Scientist: What surface does the binder cover on this Cache domain-containing protein from Rhodobacterales?

Colleague: A mostly helical patch with hydrophobic side chains among charged ones. The structures and binding outcomes we discuss all come from computation, not measurement.

Scientist: Here is the target: MKASTAAALAVLLLGTSGAMAQSVPDFADDVKRVAEGDLQTWITDPVIVYALNEQNEKNDGIRAGKIKFLDETWIAENGRGPMIFDLLDRQASVIVRDRRELSNGVITEIIVMDKYGLNVAISDPTSDYYQGDEAKYQETFLKGPGAVHVSEIEFDDSTQKYQTQVSMTVVDPASGEPIGAVTFGIDLDVLKAQRPSQ

And the starting minibinder, our working design: ELSEEEKDEARRDALEQFLEDNGVEDVDEMSLDDLYDAAKEYMVENGGDDFTEEDVENIEDPFKFFVLLWRFEEEAR

This is the structural model for those sequences.
């Protein structure tokens, strides 16, 4: 057990309450169940699939240097620039943002990535345009259809909540081919509150 | 974070790819300045209302230039 919990850190913040990340129930099965249920079907929305296929085609043969440059441009915009705003305004981004809002706080963010690890649709500004060096992409698209990855639990000091990311390979239902990956940020405290008492 | 040399290499790579995709040959023999000039000329000649000579030729901020290049490619097939 990891006290990803370095959140043992969280213990320090919660010393009066005694709460620690280790006291949080094992969530991995619950998070996977959420991802593999309605979200796995929802992510094959025709608008999202079209955006992925369109971007994959435009990026066919994309050079590593161009990827680095696009990522640097995005980072320099620091969440408030024309590249980020144009991507946020895409129809696919509106759709994922609406899905996040309808989650009643369970989903904190959605990132859709093409097969090269580049952002296609986002609910919120991200720090990077290129996700290909991160587990959210490497453990899903590069592993193929059916891959699901759940990150370590992290305590977010600014929100005082436990969070994780669940990611999965996106498969085009018409072709059967993997076309990208999607990441959902999950608020574990909200998810836990929604579980029925049994 | 990229060094200035790494940024120039990334910029060269992006410009070479743009020009090759649009039919320009021997881009690996062009200087970075020549690559910029060729890309500007191509966007003005082949872009729509958002790529006028005034819009393209007066860009001195490299980030603004490459946002325009990215937008051009997003509008093209």
């Amino acid at each position: 057990m990891k006290a990803s919990t370095a959140a043992a850190l969280a213990v320090l913040l919660l010393g009066t309450s005694g709460a620690m990340a280790q006291s949080v129930p094992d969530f991995a099965d619950d998070v996977k169940r959420v991802a593999e249920g309605d979200l796995q079907t929802w992510i094959t929305d025709p608008v999202i699939v079209y955006a992925l296929n369109e971007q994959n085609e435009k990026n066919d043969g994309i050079r590593a240097g161009k990827i680095k440059f696009l990522d640097e441009t995005w980072i320099a915009e620091n969440g408030r620039g024309p590249m980020i705003f144009d991507l946020l305004d895409r129809q696919a981004s509106v759709i994922v943002r609406d899905r996040r809002e309808l989650s009643n706080g369970v989903i904190t963010e959605i990132i859709v990535m093409d097969k090269y690890g580049l952002n296609v649709a986002i609910s919120d500004p991200t720090s990077d345009y290129y996700q290909g060096d991160e587990a959210k992409y490497q453990e899903t698209f590069l592993k193929g259809p059916g891959a699901v990855h759940v990150s370590e639990i992290e305590f977010d000091d600014s929100t005082q909540k436990y969070q994780t990311q669940v990611s999965m390979t996106v498969v085009d239902p018409a072709s059967g081919e993997p076309i990208g990956a999607v990441t959902f940020g999950i608020d574990l405290d909200v998810l836990k509150a929604q579980r029925p008492s049994q | 974070e990229l060094s200035e040399e790494e940024k120039d290499e990334a910029r060269r790579d992006a410009l070479e790819q743009f020009l090759e995709d649009n039919g320009v040959e021997d881009v690996d023999e062009m200087s970075l300045d020549d690559l910029y000039d060729a890309a500007k000329e191509y966007m003005v000649e082949n872009g729509g209302d958002d790529f006028t000579e005034e819009d393209v030729e007066n860009i001195e901020d490299p980030f603004k230039f490459f946002v325009l290049l990215w937008r051009f490619e997003e509008e093209a097939r």

The first step swaps the binder's glutamate 1 to histidine and alanine 10 to threonine. Is that predicted to bind more strongly?

Colleague: No, far more weakly, with no reliable placement on the target. Glu1 has no lasting contact, but Ala10, in the binder's first helix, lies against target Gly65 and Phe69. Branched threonine may crowd that spot, though the swaps aren't separated.

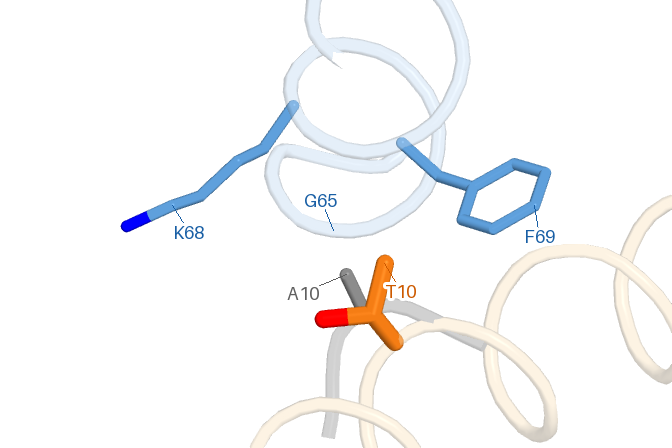
Alanine 10 to threonine near target Gly65, Lys68 and Phe69, with the old side chain gray, the new one orange and target residues blue. Each close-up shows one of several predicted models, with close polar atoms joined by dashes; only those that persist from model to model count as bonds in the text.

Scientist: With leucine 2 to alanine and alanine 76 to serine, does the binder hold on any differently?

Colleague: Not really; the prediction is about the same. Binder Leu2 rests on target Glu72, while alanine only grazes it and Lys68. Binder position 76 makes no lasting contact either way. Binder Asp13 also loses its salt bridge to target Arg63, without evident cost.

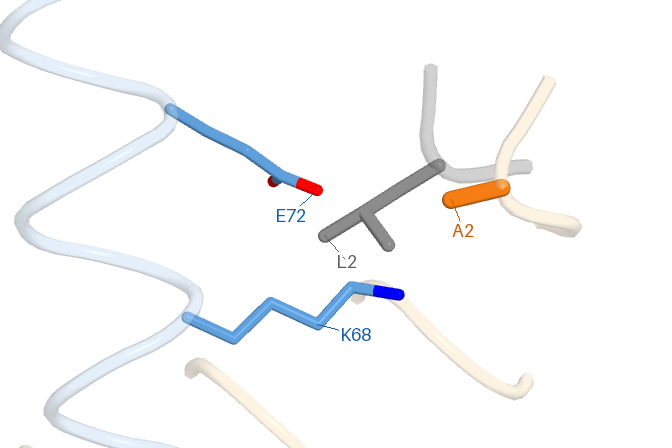
Leucine 2 to alanine, with target Lys68 and Glu72.

Scientist: Judge valine 67 to alanine: does binding drop?

Colleague: No, predicted binding holds steady. Val67, in the binder's fourth helix, leans on target Pro82, which alanine just brushes. Binder Trp70 picks up target Leu87 and Leu2 picks up target Lys68, while Asp13's salt bridge goes. Valine seems dispensable, but the swap isn't kept.

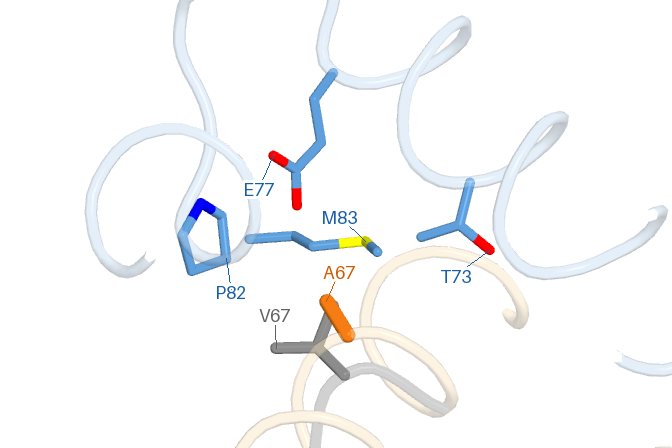
Valine 67 to alanine, with target Thr73, Glu77, Pro82 and Met83.

Scientist: Is alanine 10 to tyrosine expected to bind more strongly?

Colleague: No, much more weakly, and the model cannot settle on a complex. Alanine's methyl group fits close against target Gly65 and Phe69, probably leaving no room for a ring.

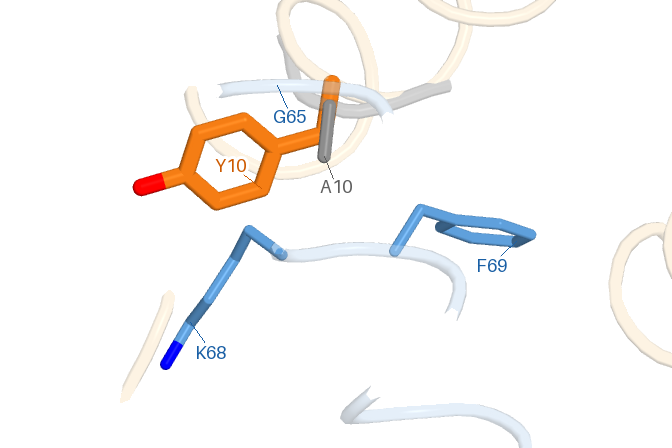
Alanine 10 to tyrosine, with target Gly65, Lys68 and Phe69.

Scientist: Does glutamate 1 to lysine change the hold?

Colleague: Not really, by the prediction. Neither side chain engages the target steadily from this terminal loop, so charge there seems unimportant. We keep the starting design.

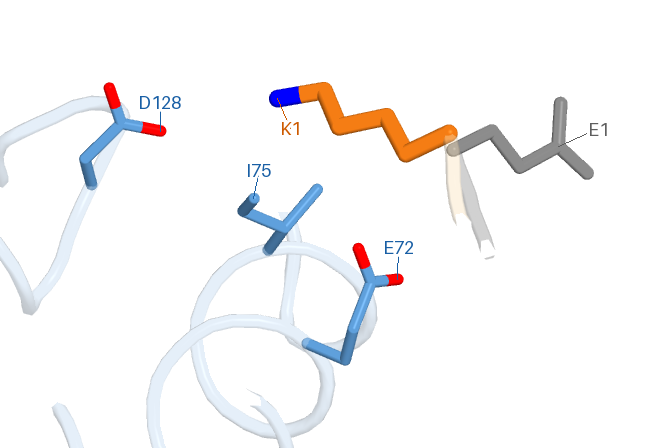
Glutamate 1 to lysine, with target Glu72, Ile75 and Asp128.

Scientist: Take tyrosine 36 to phenylalanine with phenylalanine 66 to methionine. Does binding fall?

Colleague: No, predicted binding climbs sharply, and this becomes the working design. Binder Phe66 meets only target Phe69, whereas methionine also reaches Leu70 and Thr73, perhaps because a flexible hydrophobic chain follows the helix surface better. In the binder's first helix, contact with target Phe69 shifts from Ala10 to Ala14, and Gln17 gains a hydrogen bond to the target's Gly61 backbone. Position 36, in the binder's second helix, has no lasting target contact before or after, but could still contribute.

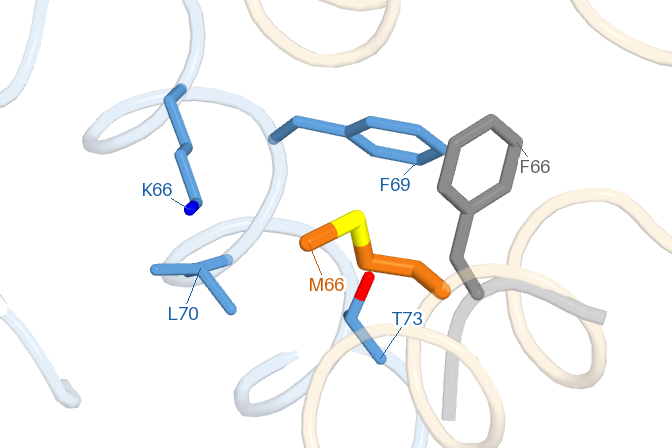
Phenylalanine 66 to methionine, with target Lys66, Phe69, Leu70 and Thr73.

Scientist: Is alanine 14 to glutamate, with glutamate 20 to tyrosine, predicted to bind more tightly?

Colleague: No, far less tightly, and without a dependable binding mode. Binder Ala14 nestles against target Lys66 and Phe69, where glutamate may be too large. Tyrosine cannot reproduce binder Glu20's salt bridge with target Arg63. Either could be responsible.

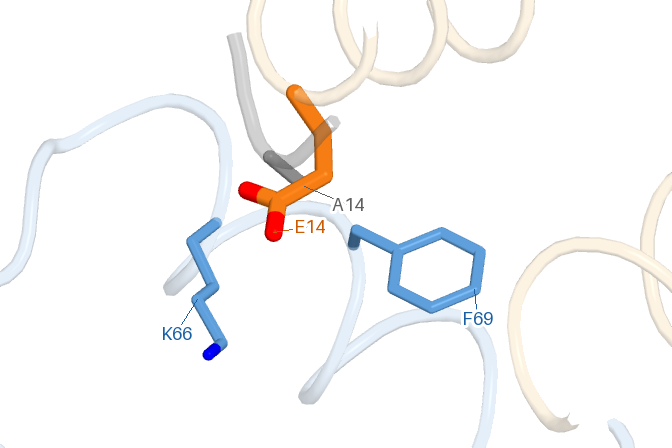
Alanine 14 to glutamate, with target Lys66 and Phe69.

Scientist: If we swap glutamine 17 to glutamate and tryptophan 70 to methionine, is the grip different?

Colleague: Yes, it is predicted to weaken greatly, leaving the placement uncertain. Binder Gln17 hydrogen-bonds to the target backbone at Gly61 and Arg63, and glutamate lacks its amide donor. Binder Trp70 covers target Leu70, Met83 and Asp86, a broad area for methionine to fill. We can't apportion the loss.

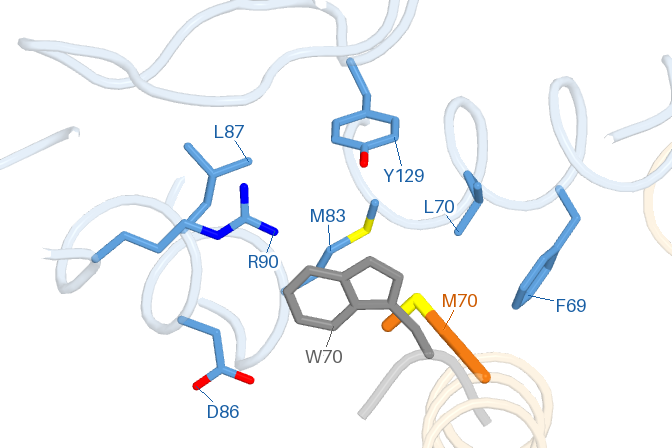
Tryptophan 70 to methionine, with target residues including Leu70, Met83, Asp86 and Leu87.

Scientist: Judge aspartate 13 to tyrosine with alanine 14 to glycine: does binding drop?

Colleague: Yes, steeply in the prediction, and no convincing complex forms. Binder Asp13 pairs with target Arg63 and hydrogen-bonds to the target's Gly65 backbone, roles that suit a short carboxylate better than a ring. Glycine removes the methyl against target Lys66 and Phe69 and may loosen the helix too.

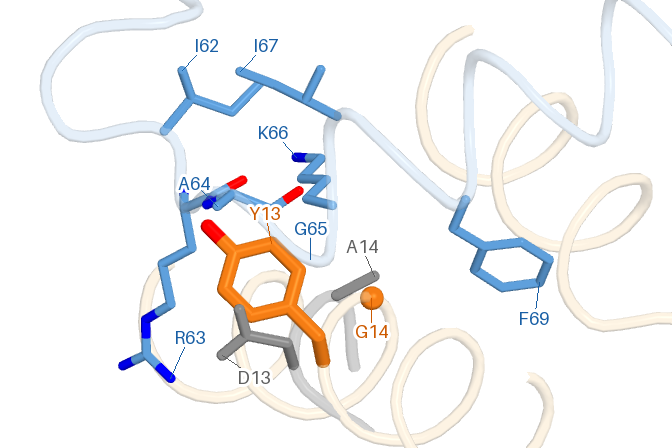
Aspartate 13 to tyrosine and alanine 14 to glycine, laid onto the earlier design's pose, with target residues including Arg63, Gly65, Lys66 and Phe69.

Scientist: Is glutamate 20 to arginine expected to strengthen binding?

Colleague: No, it appears far weaker, with no trustworthy pose. The swap puts a positive charge where binder Glu20 forms a salt bridge with target Arg63, so attraction probably becomes repulsion.

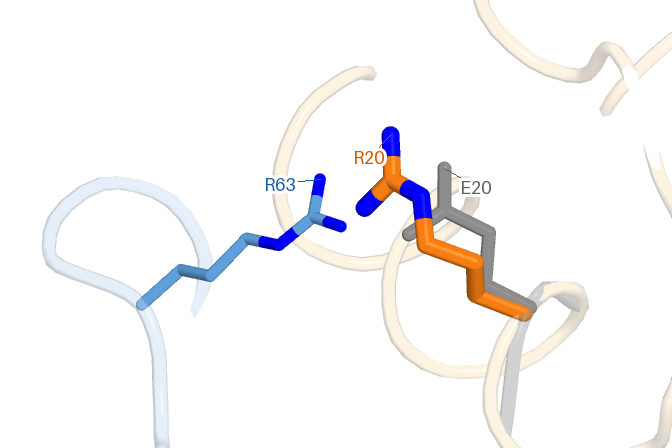
Glutamate 20 to arginine, laid onto the earlier design's pose, with target Arg63.

Scientist: Does aspartate 13 to threonine alter the hold?

Colleague: Yes, the modelled binder loses hold. Threonine still touches target Arg63 and Gly65, but both the salt bridge and the backbone hydrogen bond disappear. Earlier variants tolerate losing the bridge, so the hydrogen bond may be especially valuable.

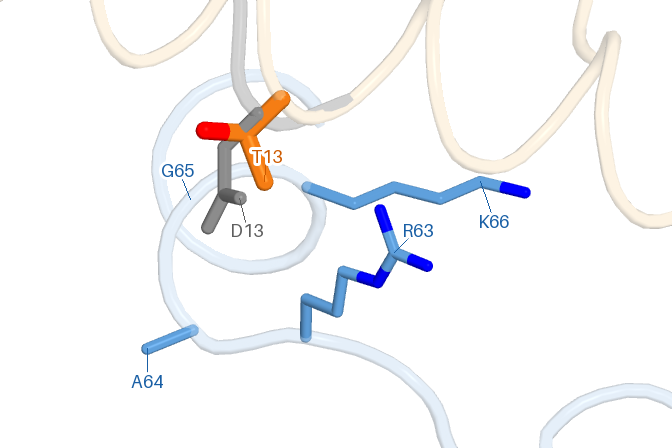
Aspartate 13 to threonine, with target Arg63, Ala64, Gly65 and Lys66.

Scientist: And valine 67 to tryptophan: does binding drop?

Colleague: Yes, the predicted drop is large. Tryptophan adds target Thr73 and Glu77 to valine's contact with Pro82. However, binder Phe63 leaves target Phe69, and binder Arg71 loses its salt bridge to target Asp86. The ring may wedge the helix away from its other partners.

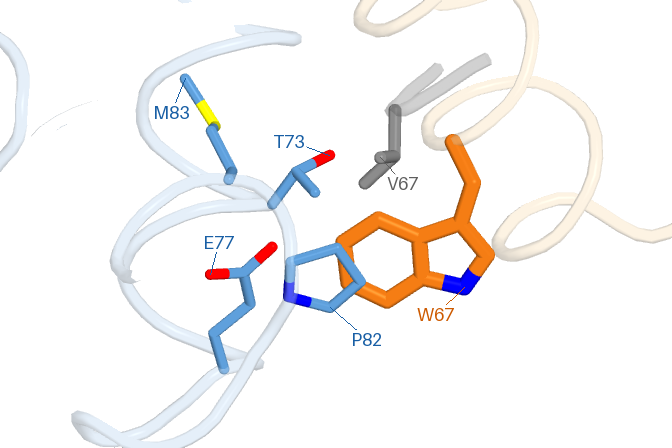
Valine 67 to tryptophan, with target Thr73, Glu77, Pro82 and Met83.

Scientist: Is arginine 11 to lysine, with arginine 71 to isoleucine, predicted to bind more strongly?

Colleague: No, much more weakly. Lysine keeps the contact with target Phe69, but isoleucine merely skims target Pro82 and gives up the salt bridge to Asp86. That target acid now hydrogen-bonds to binder Trp70 and sits near binder Glu74, a like charge. Binder Gln17 also loses its bond to target Gly61. The lost charge pairing is a plausible cause, though it isn't isolated.

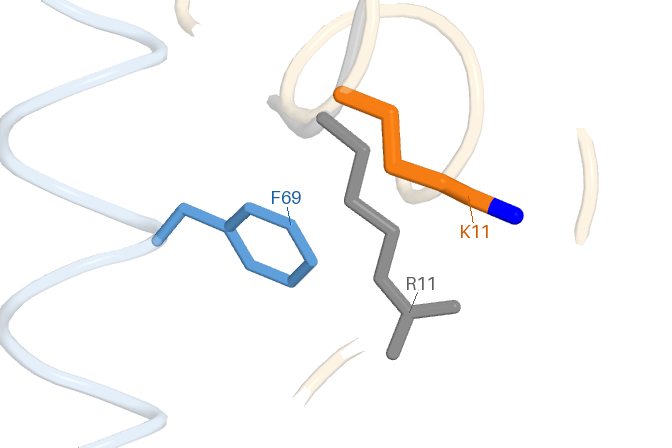
Arginine 11 to lysine, with target Phe69.

Scientist: With phenylalanine 63 to valine, does the binder hold on differently?

Colleague: Yes, it is predicted to hold on better, and this is our new working design. Valine keeps target Thr73 and Ala76 but gives up the ring's contacts with Phe69 and Glu72. Target Glu72 also parts from binder Leu2 and forms a salt bridge with binder Arg11. The smaller side chain may make room for that pairing.

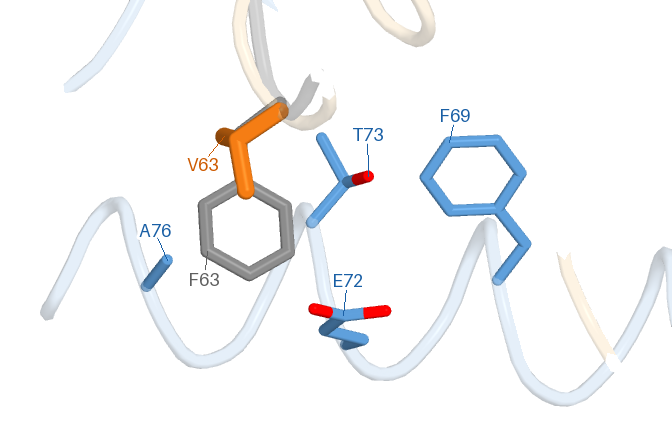
Phenylalanine 63 to valine, with target Phe69, Glu72, Thr73 and Ala76.

Scientist: Judge valine 67 to alanine together with glutamate 74 to glutamine: does binding drop?

Colleague: No, computed binding climbs, and both swaps join the working design. Alanine again only brushes target Pro82 and its neighbors. Glutamine trades the salt bridge to target Arg90 for a hydrogen bond and keeps the backbone bond to target Lys58; being neutral may suit the nearby target Asp86. Binder Phe36, Val63 and Trp70 gain target Phe69, Glu72 and Leu87, respectively. Alanine alone makes no difference in the starting design, but the background has changed, so glutamine can't take sole credit.

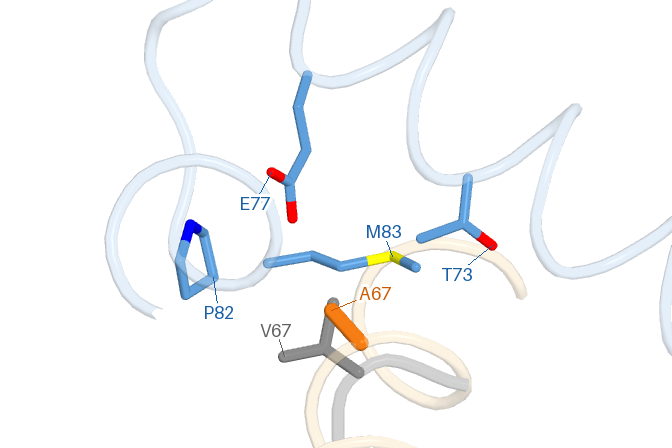
Valine 67 to alanine, with target Thr73, Glu77, Pro82 and Met83.

Scientist: Is alanine 10 to tryptophan, with arginine 11 to isoleucine, expected to bind more strongly?

Colleague: No, far more weakly. Tryptophan adds target Phe69 and Glu72 to alanine's Gly65 and Lys68, while isoleucine keeps Phe69 but loses the Glu72 salt bridge. Binder Ala14 leaves target Phe69, and Gln17 loses its bond to target Gly61. Bulk may displace the first helix, although the missing charge could matter too.

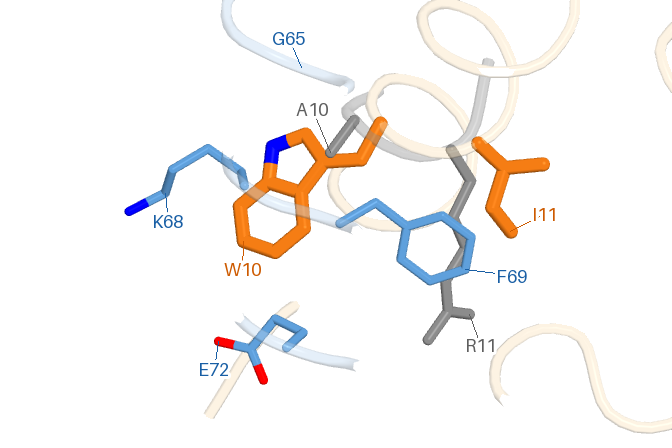
Alanine 10 to tryptophan and arginine 11 to isoleucine, with target Gly65, Lys68, Phe69 and Glu72.

Scientist: Which design comes out best overall?

Colleague: The one carrying Phe36, Val63, Met66, Ala67 and Gln74, predicted to bind far better than the start: ELSEEEKDEARRDALEQFLEDNGVEDVDEMSLDDLFDAAKEYMVENGGDDFTEEDVENIEDPVKFMALLWRFEQEAR

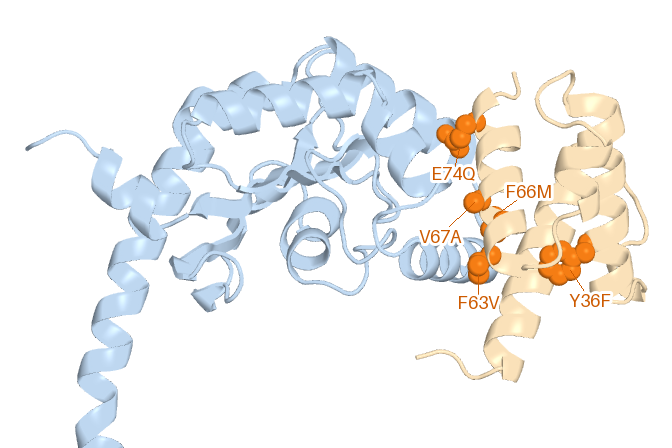
The final complex, with the target pale blue, the binder pale orange and side chains that differ from the start as orange spheres.

Scientist: So what does this target want from a binder?

Colleague: In the binder's first helix, the predictions favor small alanines at 10 and 14, Asp13 and Glu20 facing target Arg63, Gln17 bonding to the target's loop backbone, and Arg11 pairing with target Glu72. In the fourth helix, they favor compact side chains at 63 and 67, flexible Met66 against target Phe69 and Leu70, and broad Trp70 over target Leu70, Met83 and Leu87. Around those, binder Arg71, Glu73 and Gln74 meet target Asp86, Lys66 and Arg90, respectively. Several of these preferences rest on paired swaps or contacts alone. The clearest things to avoid are large rings at binder positions 10 and 67, a positive charge at 20, and losing the carboxylate at 13.